User: What chemical problem does this site on a bacterial biotin/lipoyl-binding protein pose?

The target: MKRCFQIGDATVCASFQRRSPTEVEIAIGDDATTFRVAQSGQRVSLRTSERNYTAVSAREKDKAYVWLDGYVYELTELEESTEGHTVHGDADVIRAPMPGIVIKIDTRPGEFVAKDQIVAVLEAMKMEHNLRAPRAGTIEAVHVSNGQTVSADTPLVQLKKP

The starting minibinder: NDLEELLKELAFFLLEYRAIIKKLKESGASEDEIKKVERIFEAKMIYMLQKLLEEEERREEEEKKKKQ

Folding the sequences together gives this model.
Amino acid sequence: MKRCFQIGDATVCASFQRRSPTEVEIAIGDDATTFRVAQSGQRVSLRTSERNYTAVSAREKDKAYVWLDGYVYELTELEESTEGHTVHGDADVIRAPMPGIVIKIDTRPGEFVAKDQIVAVLEAMKMEHNLRAPRAGTIEAVHVSNGQTVSADTPLVQLKKP
Amino acid sequence: NDLEELLKELAFFLLEYRAIIKKLKESGASEDEIKKVERIFEAKMIYMLQKLLEEEERREEEEKKKKQ
């Protein structure tokens, strides 16, 4: 499978190809990383052009644990543990995942949004990042304006509590 | 579909990761600070890759059932 995405002015192509019963090849970008990934139970083996990794991953409902290079990393719920820093697990708040500039925010208080609906677009490192609603809900507040520079974890959009 | 969305999320994650590391190096961050950030992102990357593998397996099982 191959899919191309428009990110800012760039087109980024990614591919996913099963190579064997145990190994998948993933390629991202023209000059970017190719991964050969194999999984057996909870063990994940990853080969790149620069390094080979062996990890063990286990999940409980709100947490994932990754053992890598002799360390255990706790990732708390995808929304709380995204990008490896702790964000208070509030599915009601859409936060900036990194420093950047808000280039589009079209939602307004009182609007209904669906799960995964794009509610803000952030420009970071010359790329556009779509920020999506983590659940369906009604917008309670919009904390930022178009053109505003934000830091990581800056709250952008607040959903009303369910 | 879920597999294509996970692949898109992985692509965005890797581009973000590279951009963040580049900024840290340009800002004069220490080698230790950079390694700490790298290890956290590598753990997240492995988790995202595991999710991709699991979704591909689920999709293949569903496709087999549809052909029955």

Reply: The target's strands expose a broad nonpolar surface with charged residues around it. The binder's two helices must cover the greasy side chains while leaving charges with water or a partner. All structures and outcomes here are computed predictions, with no binding measurements behind them. Each step edits the template, meaning the best design so far.

User: What happens with glutamine in place of Glu4 and leucine in place of Ala19, both in helix 1?

Reply: The variant ties with the template in silico. Gln4 trades a salt bridge to target Arg3 for a hydrogen bond and leaves target Met1, while Leu19 loses alanine's contact with target Met125. Neither edit is kept.

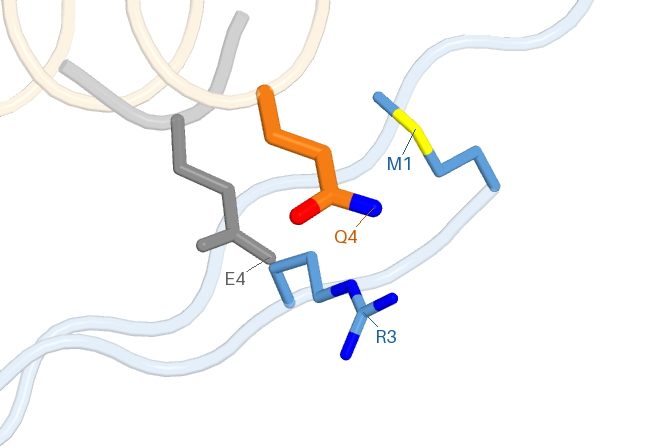
Glutamine (orange) in place of Glu4 (gray), with target Met1 and Arg3 (blue). Each close-up shows one of several predicted models, with close polar atoms joined by dashes; the description keeps to bonds found in a majority of the models.

User: And aspartate in place of Arg18, with glutamate in place of Ala43?

Reply: This pair underperforms badly in silico and is dropped. Binder Arg18 normally hydrogen-bonds to target Thr33, and Ala43, in helix 2, sits against target Val66 and Tyr73. The variant cannot be placed reliably. Burying a carboxylate at position 43 is a plausible cause, though Asp18 may contribute.

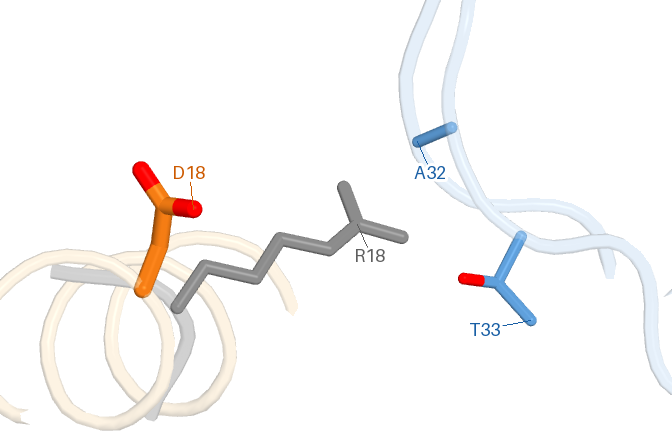
Aspartate in place of Arg18, overlaid on the earlier pose beside target Ala32 and Thr33.

User: What about glutamate in place of Ile40 and tyrosine in place of Glu56, in helix 2?

Reply: The result is level by the score, so the template stays. Glu40 rests on target Tyr73, which isoleucine only grazes. Tyr56 gives up a salt bridge to target Arg18 but keeps target Phe16 and adds Val24, perhaps an even exchange.

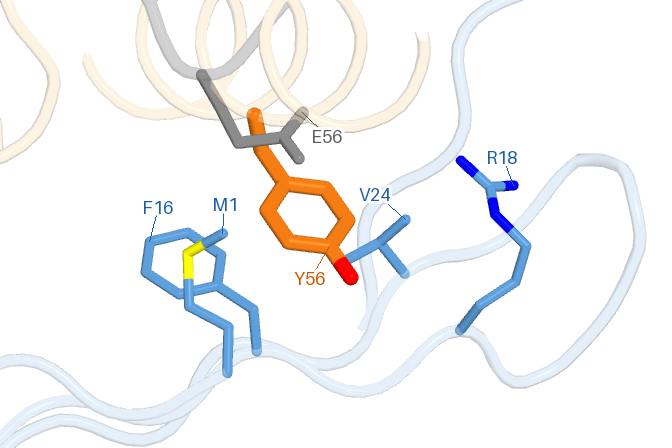
Tyrosine in place of Glu56, with target Phe16, Arg18 and Val24.

User: How does phenylalanine in place of both Leu15 and Leu53 fare?

Reply: Predicted stability hardly moves, and the leucines remain. Phe53 adds target Thr22, Ala38 and Gln39 to its existing partners Val24 and Val37. Phe15 keeps target Ile7 but loses Val12. Bigger nonpolar side chains bring no net benefit in this combination.

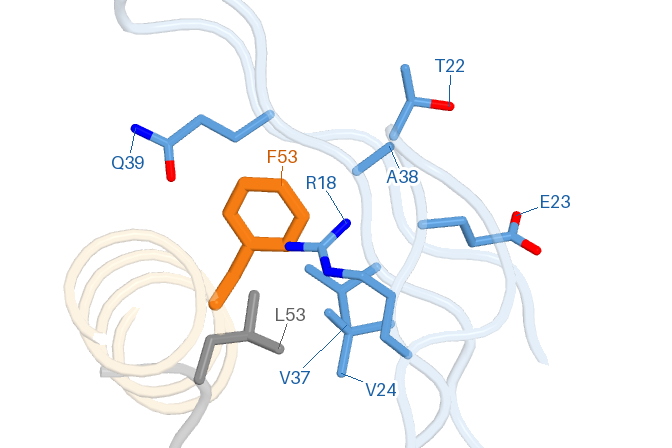
Phenylalanine in place of Leu53, among target Thr22, Val24, Val37, Ala38 and Gln39.

User: Suppose there is leucine in place of Ala19, and aspartate in place of both Glu42 and Glu56?

Reply: It performs comparably in silico and is not adopted. Although shorter, Asp42 retains the salt bridge to target Arg51 and the hydrogen bond to target Tyr53, and Asp56 still pairs with target Arg18. Leu19 again finds no lasting partner.

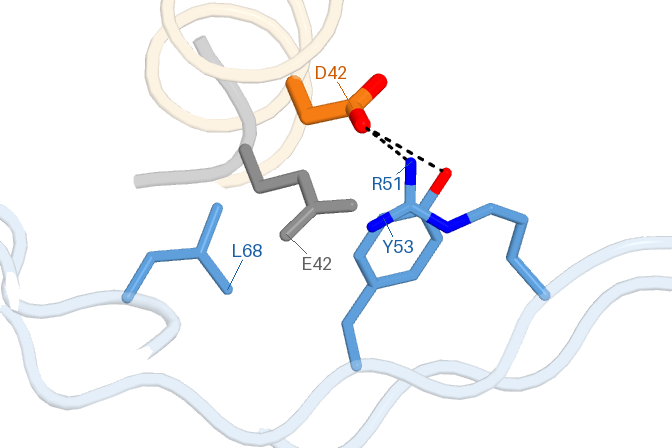
Aspartate in place of Glu42, with target Arg51, Tyr53 and Leu68.

User: What of isoleucine in place of Phe41 and glutamate in place of Lys51?

Reply: By the score, this step is neutral, leaving the template as it is. Neither side chain at position 41 engages the target steadily, and both at 51 merely brush target Arg59. That may be why even a charge reversal matters little.

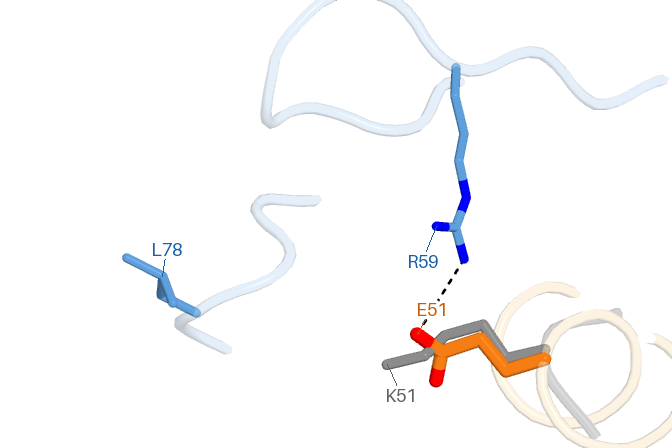
Glutamate in place of Lys51, near target Arg59 and Leu78.

User: And methionine in place of Glu16, with lysine in place of Met45?

Reply: These edits are predicted to destabilize the complex and are discarded. Met16 loses glutamate's contacts with target Met98 and His129. Lys45 leaves target Phe35 and only skims Leu46 and Tyr53, while binder Glu42 loses its salt bridge to target Arg51. A charge probably suits that nonpolar patch poorly, but either edit could be responsible.

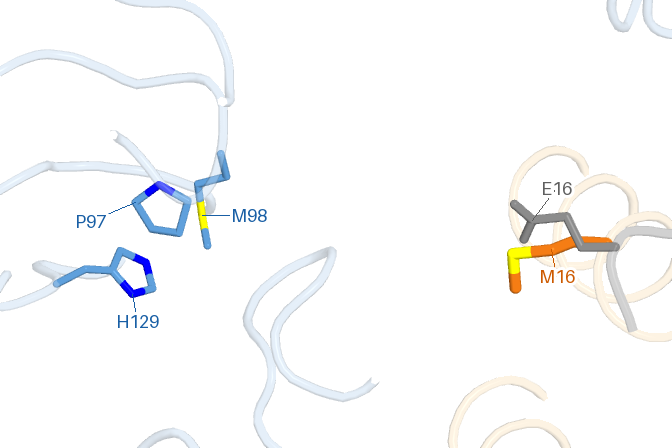
Methionine in place of Glu16, with target Pro97, Met98 and His129.

User: What follows from serine in place of Arg18, histidine in place of Lys44 and threonine in place of Gln50?

Reply: The variant roughly matches the template in silico without replacing it. Ser18 loses the hydrogen bond to target Thr33. Thr50 loses one to target Ser57 but still lies against Gln39 and Val44, and His44 picks up target Met125. Those hydrogen bonds seem dispensable, unless new packing offsets their loss.

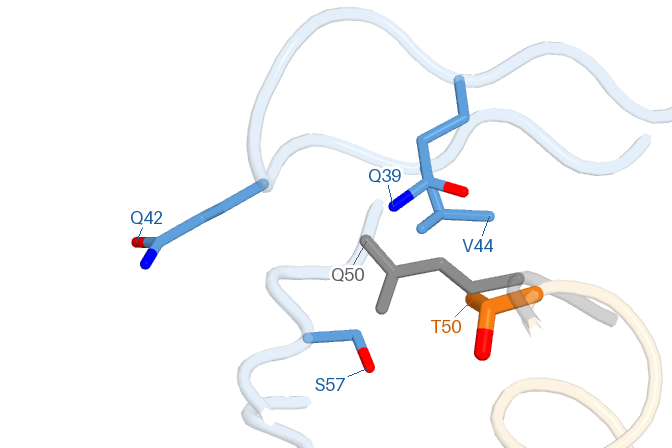
Threonine in place of Gln50, with target Gln39, Val44 and Ser57.

User: How about serine in place of Glu16 and tryptophan in place of Ala43?

Reply: It is far inferior by the score and is rejected. No trustworthy arrangement emerges, so the new contacts are unknown. Alanine's spot against target Val66 and Tyr73 may be too tight for an indole, and crowding could also explain the Glu43 result. Removing Glu16 from target Met98 and His129 may add to the damage.

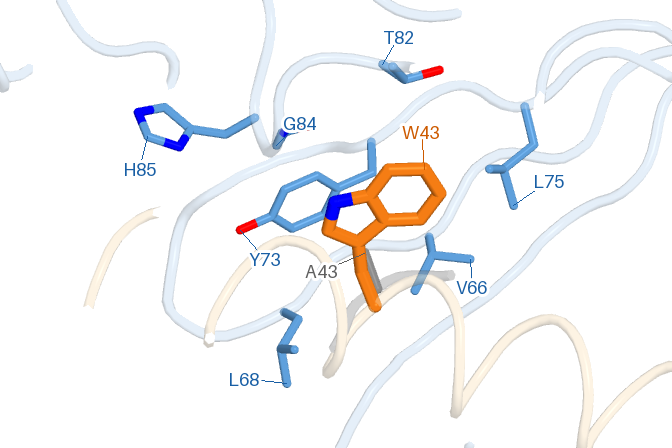
Tryptophan in place of Ala43, with target Val66, Leu68, Tyr73 and Leu75.

User: What about arginine in place of Leu3, serine in place of Phe12 and lysine in place of Phe41?

Reply: The complex is predicted to be about as stable, and the template stands. Binder Arg3 keeps target Met1 but loses Phe16, Ser12 still meets target Ile7, and Lys41 has no regular partner. These positions may be exposed enough to accept polar groups.

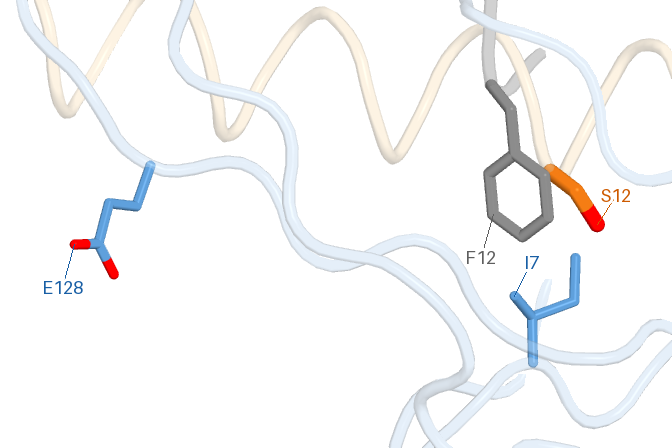
Serine in place of Phe12, with target Ile7 and Glu128.

User: And tyrosine in place of both Glu16 and Ile40, plus aspartate in place of Glu54?

Reply: This step is a draw in silico, so nothing carries forward. Tyr16 hydrogen-bonds to the backbone of target Met98, Pro99 and Gly100, and Tyr40 settles on target Leu75. Asp54 swaps a salt bridge with target Arg59 for a hydrogen bond to Gln39. The contacts leave it unclear why the additions yield no gain.

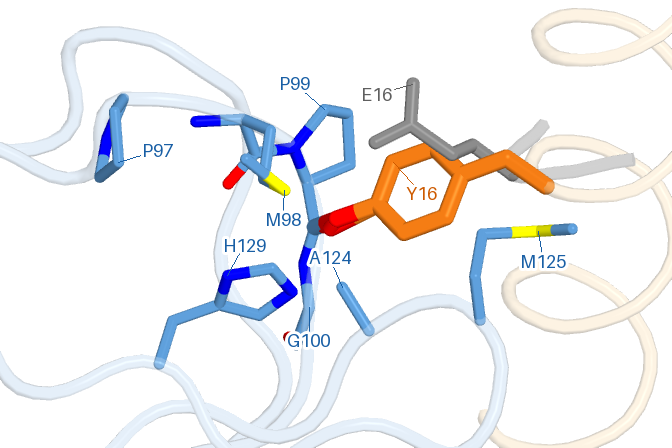
Tyrosine in place of Glu16, with target Met98, Pro99, Gly100, Ala124 and Met125.

User: What comes of aspartate in place of Glu4, glutamine in place of Leu14 and lysine in place of Arg18?

Reply: The variant is about equal by the score and is set aside. Two edits conserve both charge and partner: Asp4 pairs with target Arg3, and Lys18 hydrogen-bonds to target Thr33. The more polar Gln14 keeps target Ile28 but lets go of Phe35.

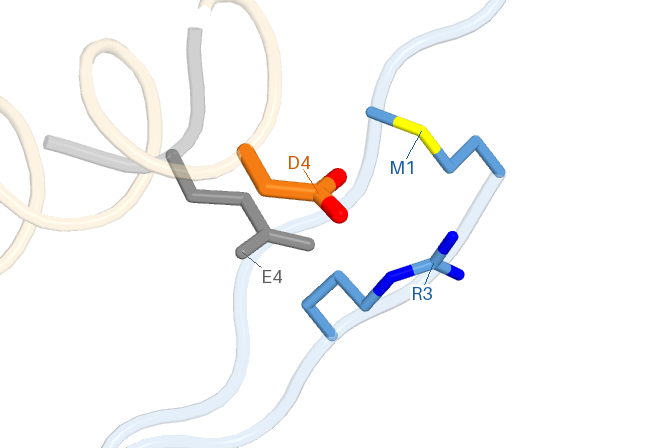
Aspartate in place of Glu4, with target Met1 and Arg3.

User: How do asparagine in place of Glu33 and phenylalanine in place of Ile40 fare?

Reply: The variant outperforms the template in silico and takes its place. Where Ile40 makes only glancing contact, Phe40 nestles against target Tyr73, Leu75, Pro99 and Ala152. Asn33, earlier in helix 2, goes from no steady partner to grazing target Met125. Filling a nonpolar hollow looks the likelier cause, though it is not isolated. The earlier Tyr40 variant shows no gain, possibly because of its hydroxyl or its accompanying edits.

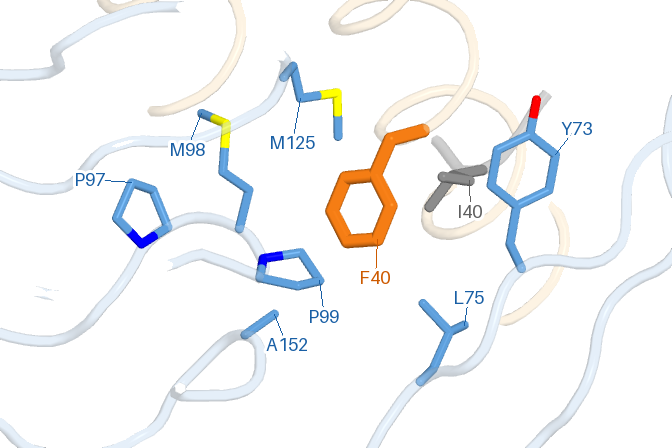
Phenylalanine in place of Ile40, among target Tyr73, Leu75, Pro99 and Ala152.

User: What about tyrosine in place of Leu10, leucine in place of Gln50 and methionine in place of Leu52?

Reply: Together they are predicted to stabilize the complex, and all three join the template. The outgoing leucines hardly reach the target in the preceding design, whereas Tyr10 covers target Ile26 and Ile28, and Met52 meets target Phe16. Leu50 keeps target Val44 and drops the hydrogen bond to Ser57. Better nonpolar coverage may explain the gain, although a salt bridge also appears between binder Lys36 and target Glu111.

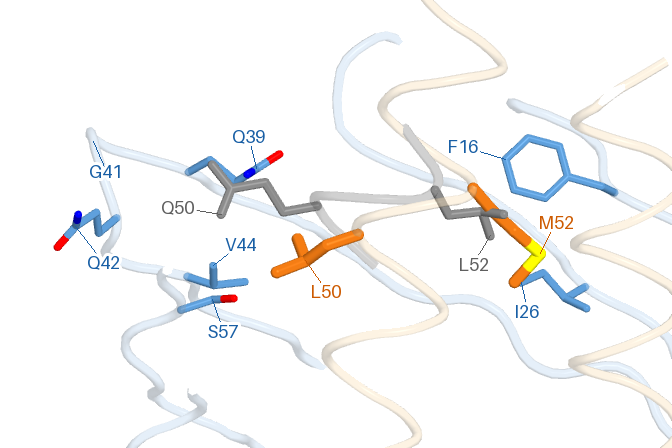
Leucine in place of Gln50 and methionine in place of Leu52, with target Phe16, Ile26, Val44 and Ser57.

User: And tyrosine in place of Ala11, glycine in place of Lys36 and valine in place of Phe41?

Reply: This variant underperforms by a wide margin in silico, so the template holds. The binder shifts, with Tyr11 on target Ile7 and Val12 instead of alanine's partner Ile28. Gly36 forfeits the salt bridge to target Glu111, and Val41 loses the contact Phe41 has by now made with target Ala114. Bulk at position 11 may displace helix 1, and glycine may loosen helix 2, but their effects cannot be separated.

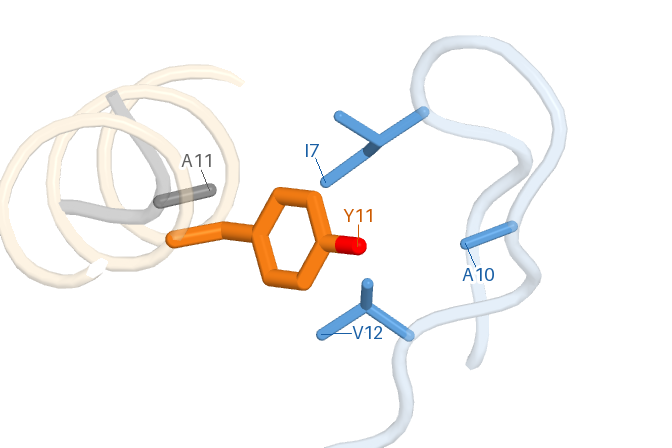
Tyrosine in place of Ala11, with target Ile7, Ala10 and Val12 and the old binder overlaid on the new pose.

User: What happens with glutamate in place of Lys23 and glutamine in place of Asn33?

Reply: The pair is superior by the score, and both edits are kept. Lys23, in helix 1, has no consistent partner, but Glu23 forms a salt bridge with target Arg132 and a hydrogen bond to Asn130. Gln33 lies on target Met127, replacing asparagine's contacts with Glu111 and Phe112. Charge complementarity plausibly helps, though neighboring contacts also rearrange and neither edit is tested alone.

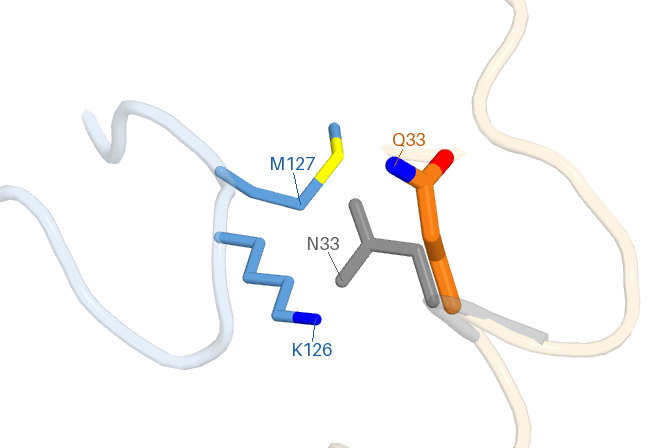
Glutamine in place of Asn33, with target Lys126 and Met127 and the old binder overlaid on the new pose.

User: Which design is best overall?

Reply: The current template, which far outperforms the start in silico: NDLEELLKEYAFFLLEYRAIIKELKESGASEDQIKKVERFFEAKMIYMLLKMLEEEERREEEEKKKKQ

It carries Tyr10, Glu23, Gln33, Phe40, Leu50 and Met52, and its interface is predicted with confidence.

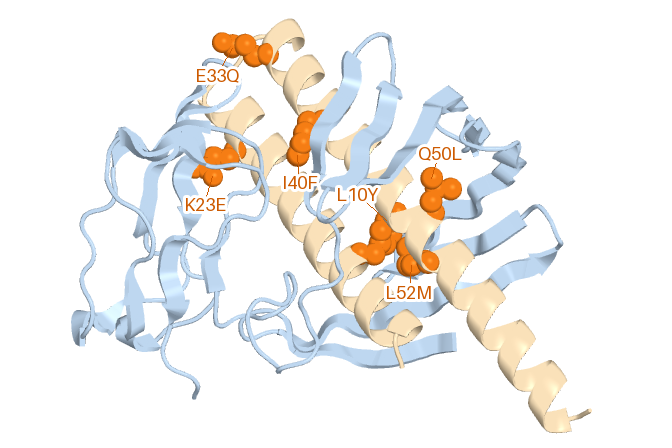
The final complex, with the target pale blue, the binder pale orange and side chains that differ from the start as orange spheres.

User: What does this target want from a binder?

Reply: The predictions favor broad nonpolar coverage from both helices. In helix 1, Leu7, Tyr10, Leu14 and Leu15 cover a surface including target Val12, Phe16, Ile26 and Ile28. In helix 2, Met45, Ile46, Tyr47, Leu49, Leu50, Met52 and Leu53 extend that coverage across the strands, while the ring of Phe40 sits among target Tyr73, Leu75, Met98 and Pro99.

Around this core, they favor acidic side chains facing arginines: binder Glu23 with target Arg132, and binder Glu42 with target Arg51. The salt bridges from binder positions 4, 54 and 56 appear more negotiable.

They also favor keeping alanine at binder positions 11 and 43. Bulk at either, charge at 43 or 45, and glycine at 36 all occur in poorer variants and seem best avoided, although each comes with other edits that may share the blame.